# Editing a minibinder against a HutD family protein

The target is a HutD family protein from Burkholderiales, possibly a single domain of it. Its binding site consists mostly of β-strands, mixing hydrophobic and charged side chains, with loops and the N-terminal segment around them.

Target sequence: MKLISFDDLVATPWKNGGGVTRELACWPAGAALDDFLWRISIAEVNRSGPFSVFPGVDRVITLLEGDGMQLSFADGERHALTTPLLPYRFCGERNVNAQLAGAAS

Starting binder: MKKLTEKELLRLAEAAIKEAEQAEKEGIKDSKFIDLFSTDPEIRKKQIKYAEEFYELLKSLREEIRKKGKKKTPYNALVFIKEFKKNQ

The 88-residue binder lays two helices against the site and threads a strand between two target strands. Nothing here is measured in the lab: all structures and outcomes are computed predictions.

Each mutant is compared with the baseline, the best design so far, and its edits are kept only if it becomes the new baseline. Edited residues always belong to the binder, and their contact partners to the target.

## 1. Position 74

Proline 74 to tyrosine changes a loop residue just before the binder's strand, with no steady target contact. Predicted affinity falls sharply, and the mutant cannot be placed with confidence. Proline's rigid ring may shape the approach to the strand, or tyrosine may be too bulky.

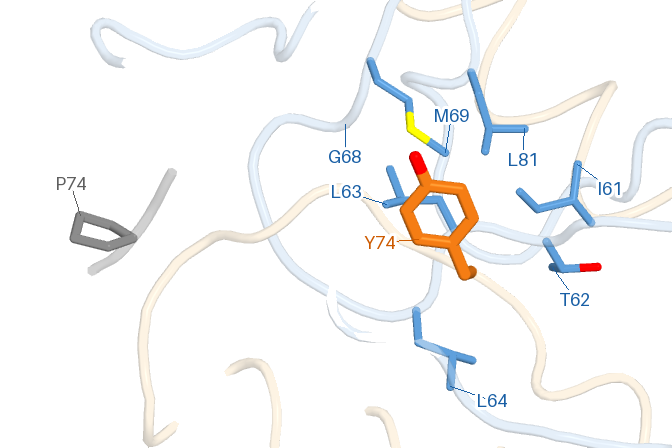
Proline 74 to tyrosine on the baseline pose near target Leu63 and Met69, with the old side chain gray, the new one orange and target residues blue. These views use one predicted model apiece and draw its polar contacts as dashes; the text follows the consensus of the predictions, so the two can differ.

## 2. Positions 20 and 23

Alanine 20 to phenylalanine and alanine 23 to tryptophan both lie in the first helix. Ala20 rests on Pro87, while Ala23 has no regular partner. Predicted affinity falls. Trp23 takes over Pro87, but the binder shifts and its Glu21 loses a salt bridge to target Arg89. The added bulk may unseat the helix.

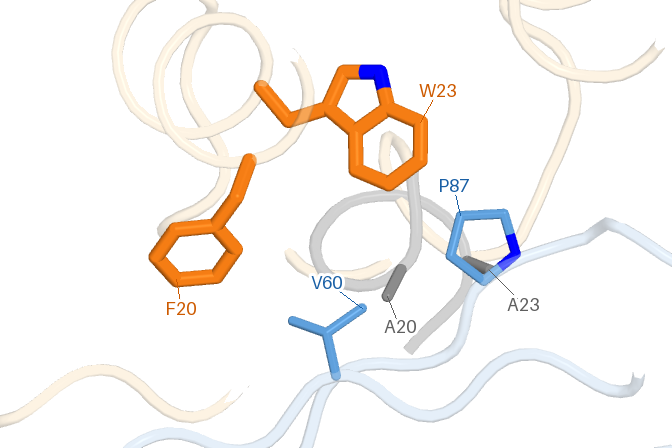
Alanine 20 to phenylalanine and alanine 23 to tryptophan near target Val60 and Pro87, with the old binder overlaid on the new pose.

## 3. Position 83

Glutamate 83 to tyrosine replaces a strand residue that forms salt bridges with Arg39 and Arg59 and touches Phe36, Phe54 and Val57. Predicted affinity holds about steady. Tyr83 instead contacts Trp38 and Asp58, previously partners of binder Phe84. The strand seems to slip, with aromatic packing perhaps offsetting the lost charge pairs.

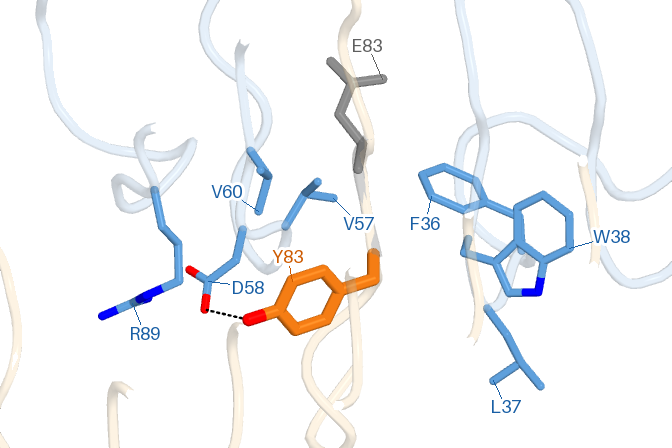
Glutamate 83 to tyrosine near target Trp38 and Asp58.

## 4. Positions 74, 85 and 88

This mutant combines proline 74 to alanine, lysine 85 to phenylalanine and glutamine 88 to histidine. Only Lys85, on the strand, has steady contacts, with Phe36, Leu37 and Val57. Predicted affinity drops steeply, leaving no reliable pose. Losing the proline is again a suspect, though the edits cannot be separated.

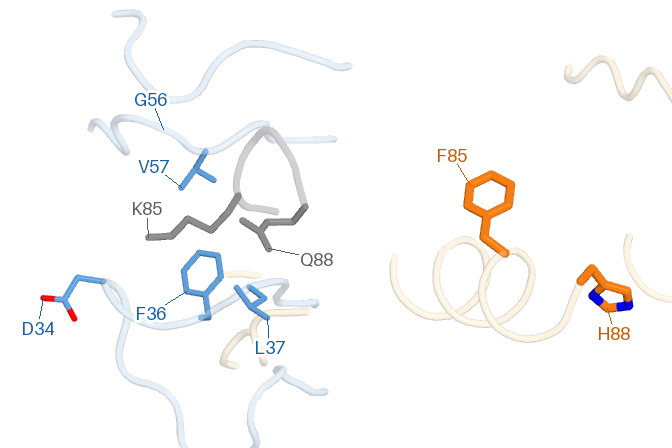
Lysine 85 to phenylalanine and glutamine 88 to histidine on the baseline pose, near target Phe36, Leu37 and Val57.

## 5. Positions 58, 65 and 78

The edits are leucine 58 to phenylalanine, isoleucine 65 to leucine and leucine 78 to methionine. In the second helix, Leu58 touches Leu85 and Ile65 touches Phe6; on the strand, Leu78 lies against Ile42, Glu44 and Glu65. Predicted affinity falls, and the binding mode becomes uncertain. All three remain hydrophobic, so shape probably matters at one or more.

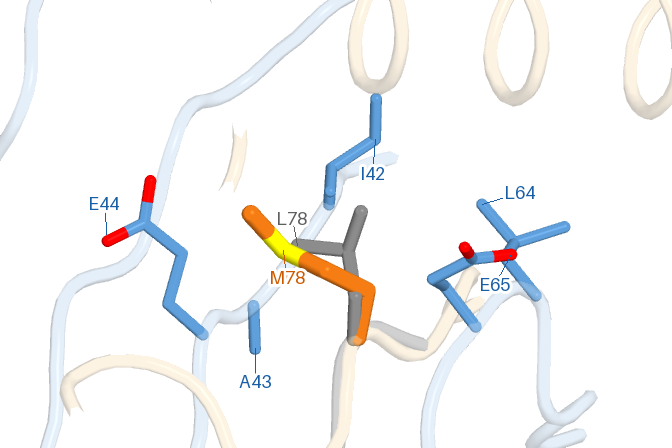
Leucine 78 to methionine near target Ile42, Glu44 and Glu65.

## 6. Positions 6 and 29

Glutamate 6 to glutamine comes with lysine 29 to glutamate. Glu6, in the first helix, touches Ala25, and loop residue Lys29 grazes Thr83. Predicted affinity rises, making this the baseline. Gln6 keeps Ala25, Glu29 has no steady partner, and binder Leu57 reaches target Ile4. Shedding charge beside a nonpolar residue could help, but either edit may be responsible.

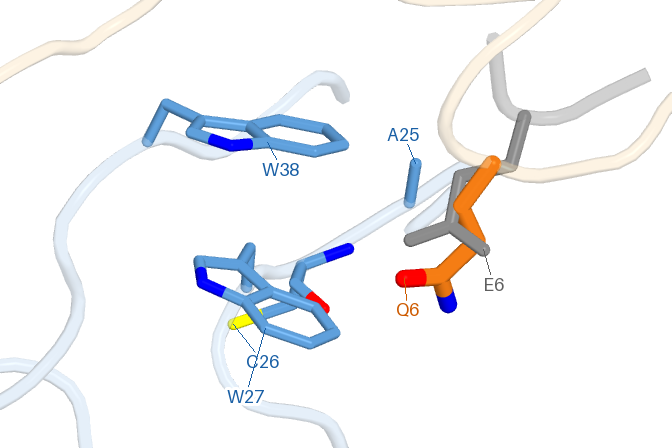
Glutamate 6 to glutamine near target Ala25 and Trp38.

## 7. Positions 6, 71 and 74

Here the edits are glutamine 6 to glutamate, lysine 71 to glutamate and proline 74 to alanine. Gln6 touches Ala25; in the loop, Lys71 pairs with Glu44, and Pro74 now rests on Leu100 and Ala103. Predicted affinity plunges, with no dependable pose. Glu71 could repel target Glu44, but the proline's loss and the restored charge at position 6 are also candidates.

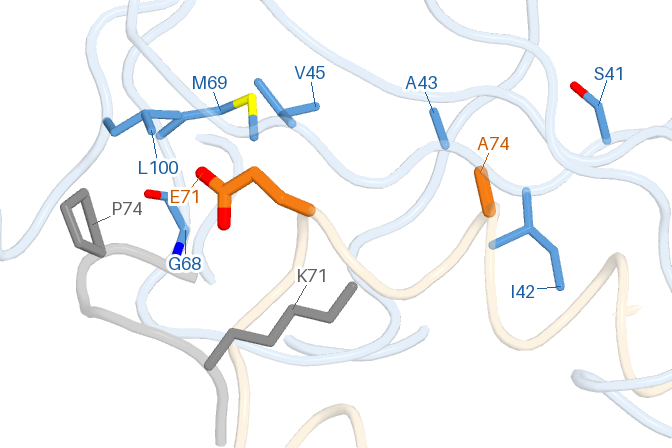
Proline 74 to alanine and lysine 71 to glutamate on the baseline pose, near target Val45, Met69 and Leu100.

## 8. Position 77

Alanine 77 to glycine alters the start of the strand, where the backbone hydrogen-bonds to Leu64 and Glu65. The result is a fall in predicted affinity. Gly77 bonds to Val45 instead, the binder moves, and its first helix loses contact with target Ala25, Val60 and Arg89. Glycine's flexibility probably loosens the strand.

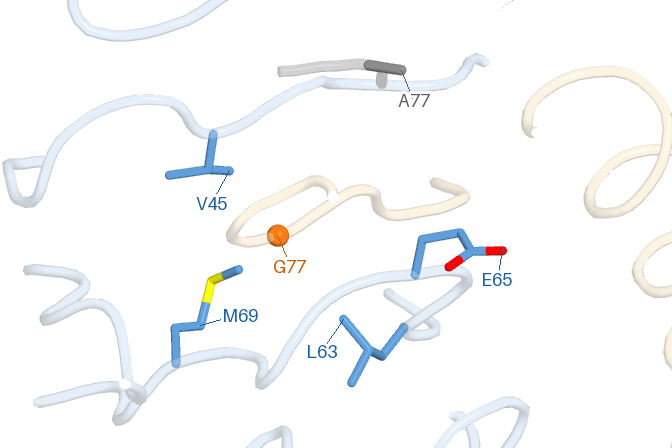
Alanine 77 to glycine near target Val45 and Glu65, with the old binder overlaid on the new pose.

## 9. Position 62

Arginine 62 to glutamate reverses a charge in the second helix that lies against Leu64 and Glu65. Predicted affinity falls a long way, and no convincing complex emerges. The likely cause is losing a long, positive side chain beside target Glu65, compounded by repulsion.

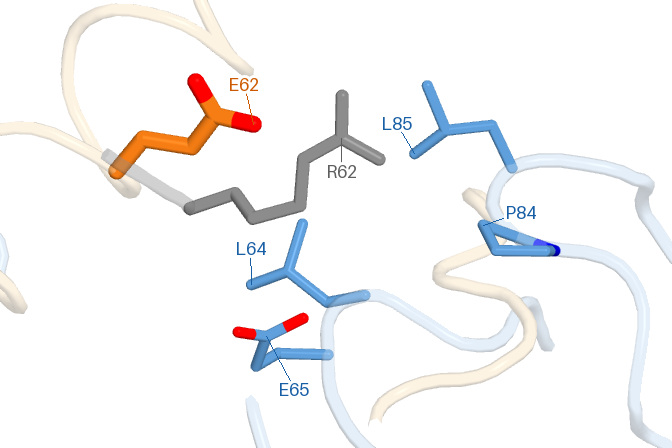
Arginine 62 to glutamate on the baseline pose, near target Leu64 and Glu65.

## 10. Position 31

Serine 31 to glycine trims a loop residue with no lasting target contact. Predicted affinity rises, and the edit joins the baseline. Gly31 has no steady partner either, so contacts do not explain the gain. Glycine may let the loop turn more easily.

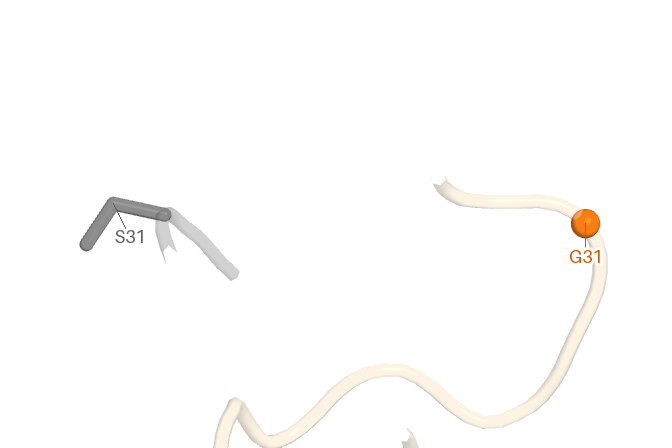
Serine 31 to glycine, with the old binder overlaid on the new pose and no target residue close enough to draw.

## 11. Positions 19 and 76

Glutamate 19 to glutamine accompanies asparagine 76 to lysine. Glu19, in the first helix, has no steady partner; Asn76, just before the strand, hydrogen-bonds to Val45, Asp67 and Gly68. There is a large fall in predicted affinity. Lys76 bonds to Asp67 and Gly68 through its backbone, while binder Glu21 loses target Arg89. Asparagine's short polar side chain may fit better, though Gln19 could contribute.

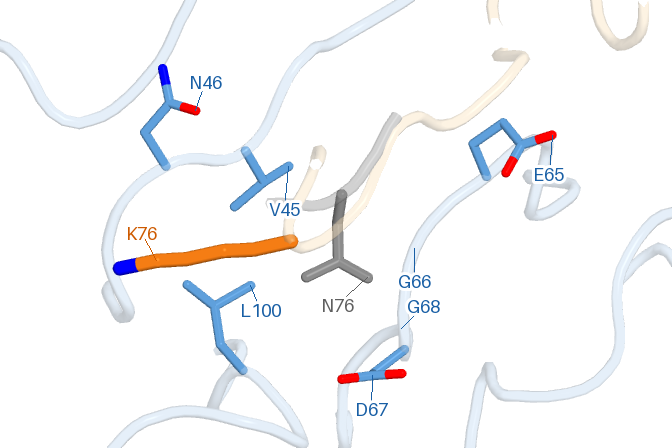
Asparagine 76 to lysine near target Val45, Asp67 and Gly68.

## 12. Positions 81, 82 and 86

This mutant carries isoleucine 81 to valine, lysine 82 to leucine and lysine 86 to arginine. Strand residues Ile81 and Lys82 make backbone bonds to Val60, and Lys86, just beyond, forms salt bridges with Asp58 and Glu93. Predicted affinity rises, so all three enter the baseline.

The pose shifts: Val81 bonds to Ser41, Leu82 packs against Ile40, and Arg86 keeps the salt bridges while adding a hydrogen bond to Val57's backbone. Better hydrophobic fit and arginine's extra hydrogen-bond donors are both plausible explanations.

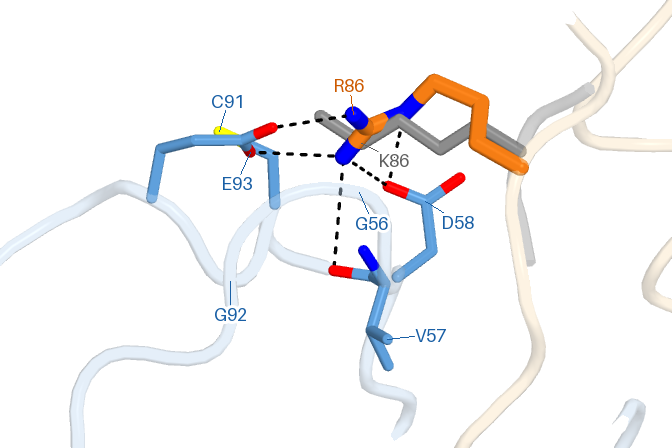
Lysine 86 to arginine near target Val57, Asp58 and Glu93.

## 13. Positions 7 and 32

Lysine 7 to glutamate is paired with lysine 32 to serine. Lys7, in the first helix, has no regular contact, while loop residue Lys32 lies on His79 and Tyr88. Predicted affinity is essentially unchanged. Glu7 brushes Met1, and Ser32 only skims the lysine's former partners, suggesting that this packing is dispensable or offset elsewhere.

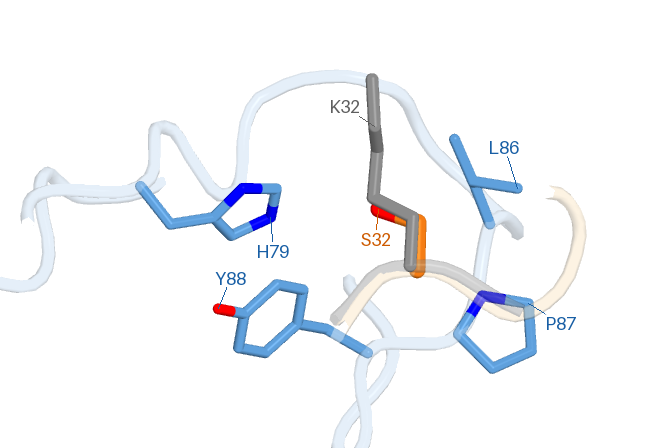
Lysine 32 to serine near target His79 and Tyr88.

## 14. Position 7

Lysine 7 to glutamate now appears alone, again replacing a residue without a steady partner. Predicted affinity falls. Glu7 makes no lasting contact, and distant binder Asn76 loses its bonds to target Asp67 and Gly68, for no evident reason. Ser32 may have compensated in the previous mutant.

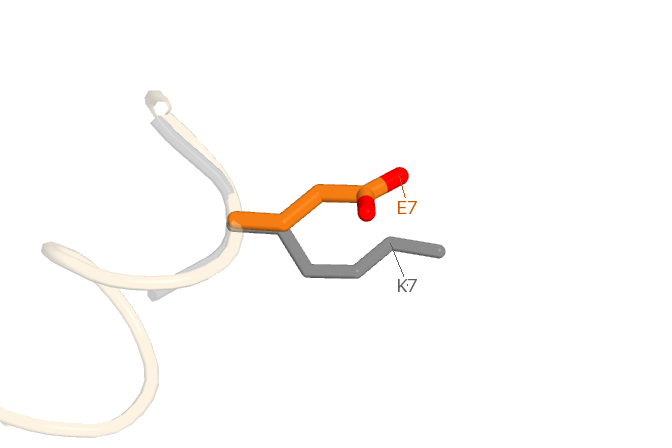
Lysine 7 to glutamate, with no target residue near enough to show.

## 15. Position 64

Glutamate 64 to phenylalanine changes a second-helix residue that hydrogen-bonds to the backbone of Phe6. Down goes predicted affinity, by a wide margin. Phe64 packs against Ser5 and Phe6, but its ring cannot replace the hydrogen bond. The binder's loop at positions 32 and 33 also loses contacts, so the disturbance seems to spread.

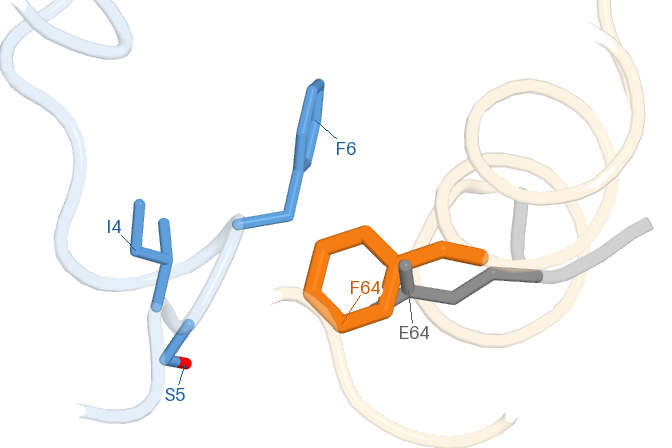
Glutamate 64 to phenylalanine near target Ser5 and Phe6.

## 16. Position 24

Glutamate 24 to arginine reverses a first-helix charge that has no steady partner. Predicted affinity rises, giving a new baseline. Arg24 forms a salt bridge with Asp58, and binder Ala20 and Phe84 gain contacts with target Arg89 and Val60, respectively. Matching this acidic patch with a positive charge is the likely benefit.

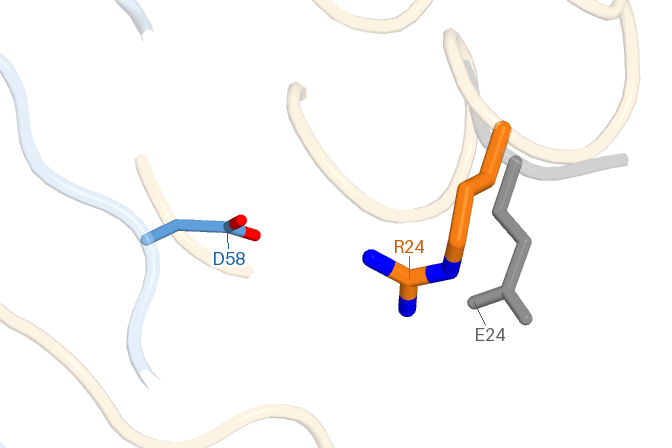
Glutamate 24 to arginine beside target Asp58.

## 17. Positions 19, 55 and 76

The edits are glutamate 19 to glutamine, tyrosine 55 to valine and asparagine 76 to lysine. Glu19 grazes Arg89, Tyr55 in the second helix touches Leu85, and Asn76 bonds to Asp67 and Gly68. Predicted affinity falls sharply. Val55 keeps Leu85, but Lys76 switches to Val45 and Asn46. The pair shared with mutant 11 looks the likelier cause.

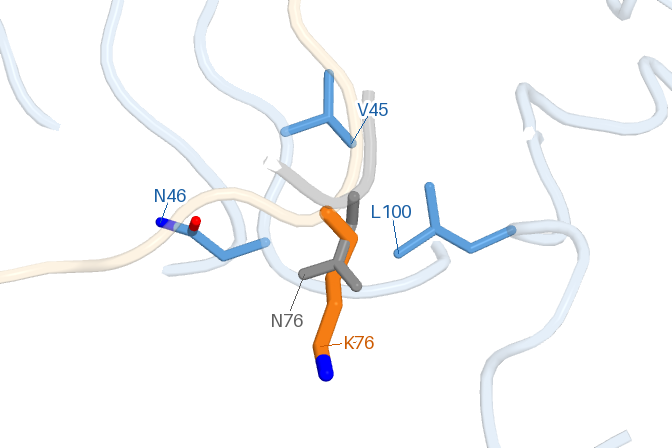
Asparagine 76 to lysine near target Val45, Asn46 and Leu100.

## 18. Position 80

Phenylalanine 80 to leucine shrinks a mid-strand residue that packs against Ile40 and Leu64 and makes a backbone bond to Thr62. The loss in predicted affinity is large. Leu80 keeps all those partners, but probably fills the hydrophobic space less completely than the ring does.

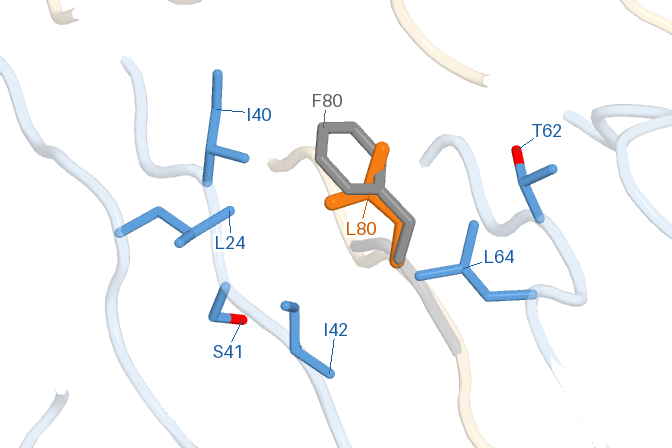
Phenylalanine 80 to leucine near target Ile40, Thr62 and Leu64.

## 19. Positions 9, 33 and 62

Leucine 9 to glutamine joins phenylalanine 33 to tyrosine and arginine 62 to isoleucine. Leu9, in the first helix, touches Ile4, Leu24 and Ile40; loop residue Phe33 touches Val60 and Pro87; Arg62 bonds to Leu64 and Glu65. Predicted affinity drops heavily. Gln9 loses its contacts, Tyr33 moves to Asp58, and Ile62 scarcely reaches Leu64. Lost hydrophobic packing and the lost salt bridge could both contribute.

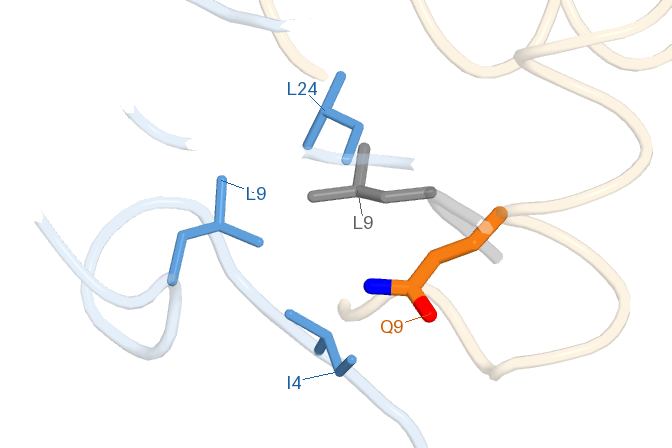
Leucine 9 to glutamine near target Ile4, Leu9 and Leu24, with the old binder overlaid on the new pose.

## The final design

Mutant 16 is the best overall, with a confidently modelled interface and much higher predicted affinity than the start. Its changed residues are Gln6, Arg24, Glu29, Gly31, Val81, Leu82 and Arg86.

Final binder: MKKLTQKELLRLAEAAIKEAEQARKEGIEDGKFIDLFSTDPEIRKKQIKYAEEFYELLKSLREEIRKKGKKKTPYNALVFVLEFKRNQ

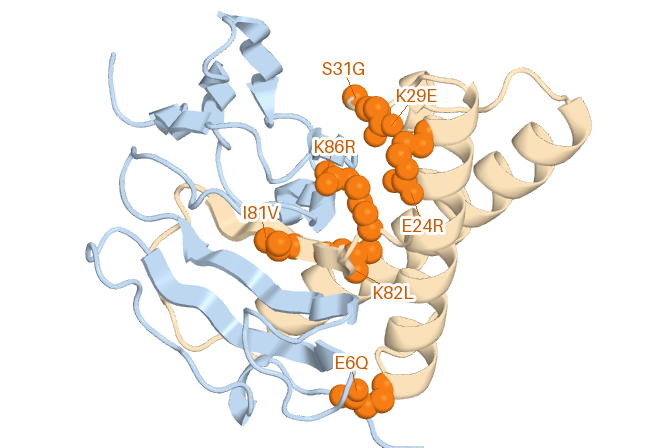
The final complex, with the target pale blue, the binder pale orange and side chains that differ from the start as orange spheres.

## What this target wants

The predictions favor a binder strand, at positions 77 to 85, hydrogen-bonded between the target strands carrying Ser41 and Thr62. It needs well-fitted hydrophobic side chains, most clearly phenylalanine at 80, alongside Leu78, Val79, Val81, Leu82 and Phe84. Binder Leu9 and Phe33 cover neighboring hydrophobic patches, though neither is tested alone.

Around this core, the predictions favor arginines at binder positions 24 and 86 facing target Asp58, arginine at 62 facing target Glu65, and a hydrogen-bond acceptor at 64 for the target's N-terminal backbone. Binder Glu83 pairs with target arginines, but tyrosine serves about as well.

In the binder's loops, the predictions favor glycine at 31, proline at 74 and, less certainly, asparagine at 76. They argue against glycine at 77, bulky rings at 20 and 23 together, and negative charge facing the target's acidic patches.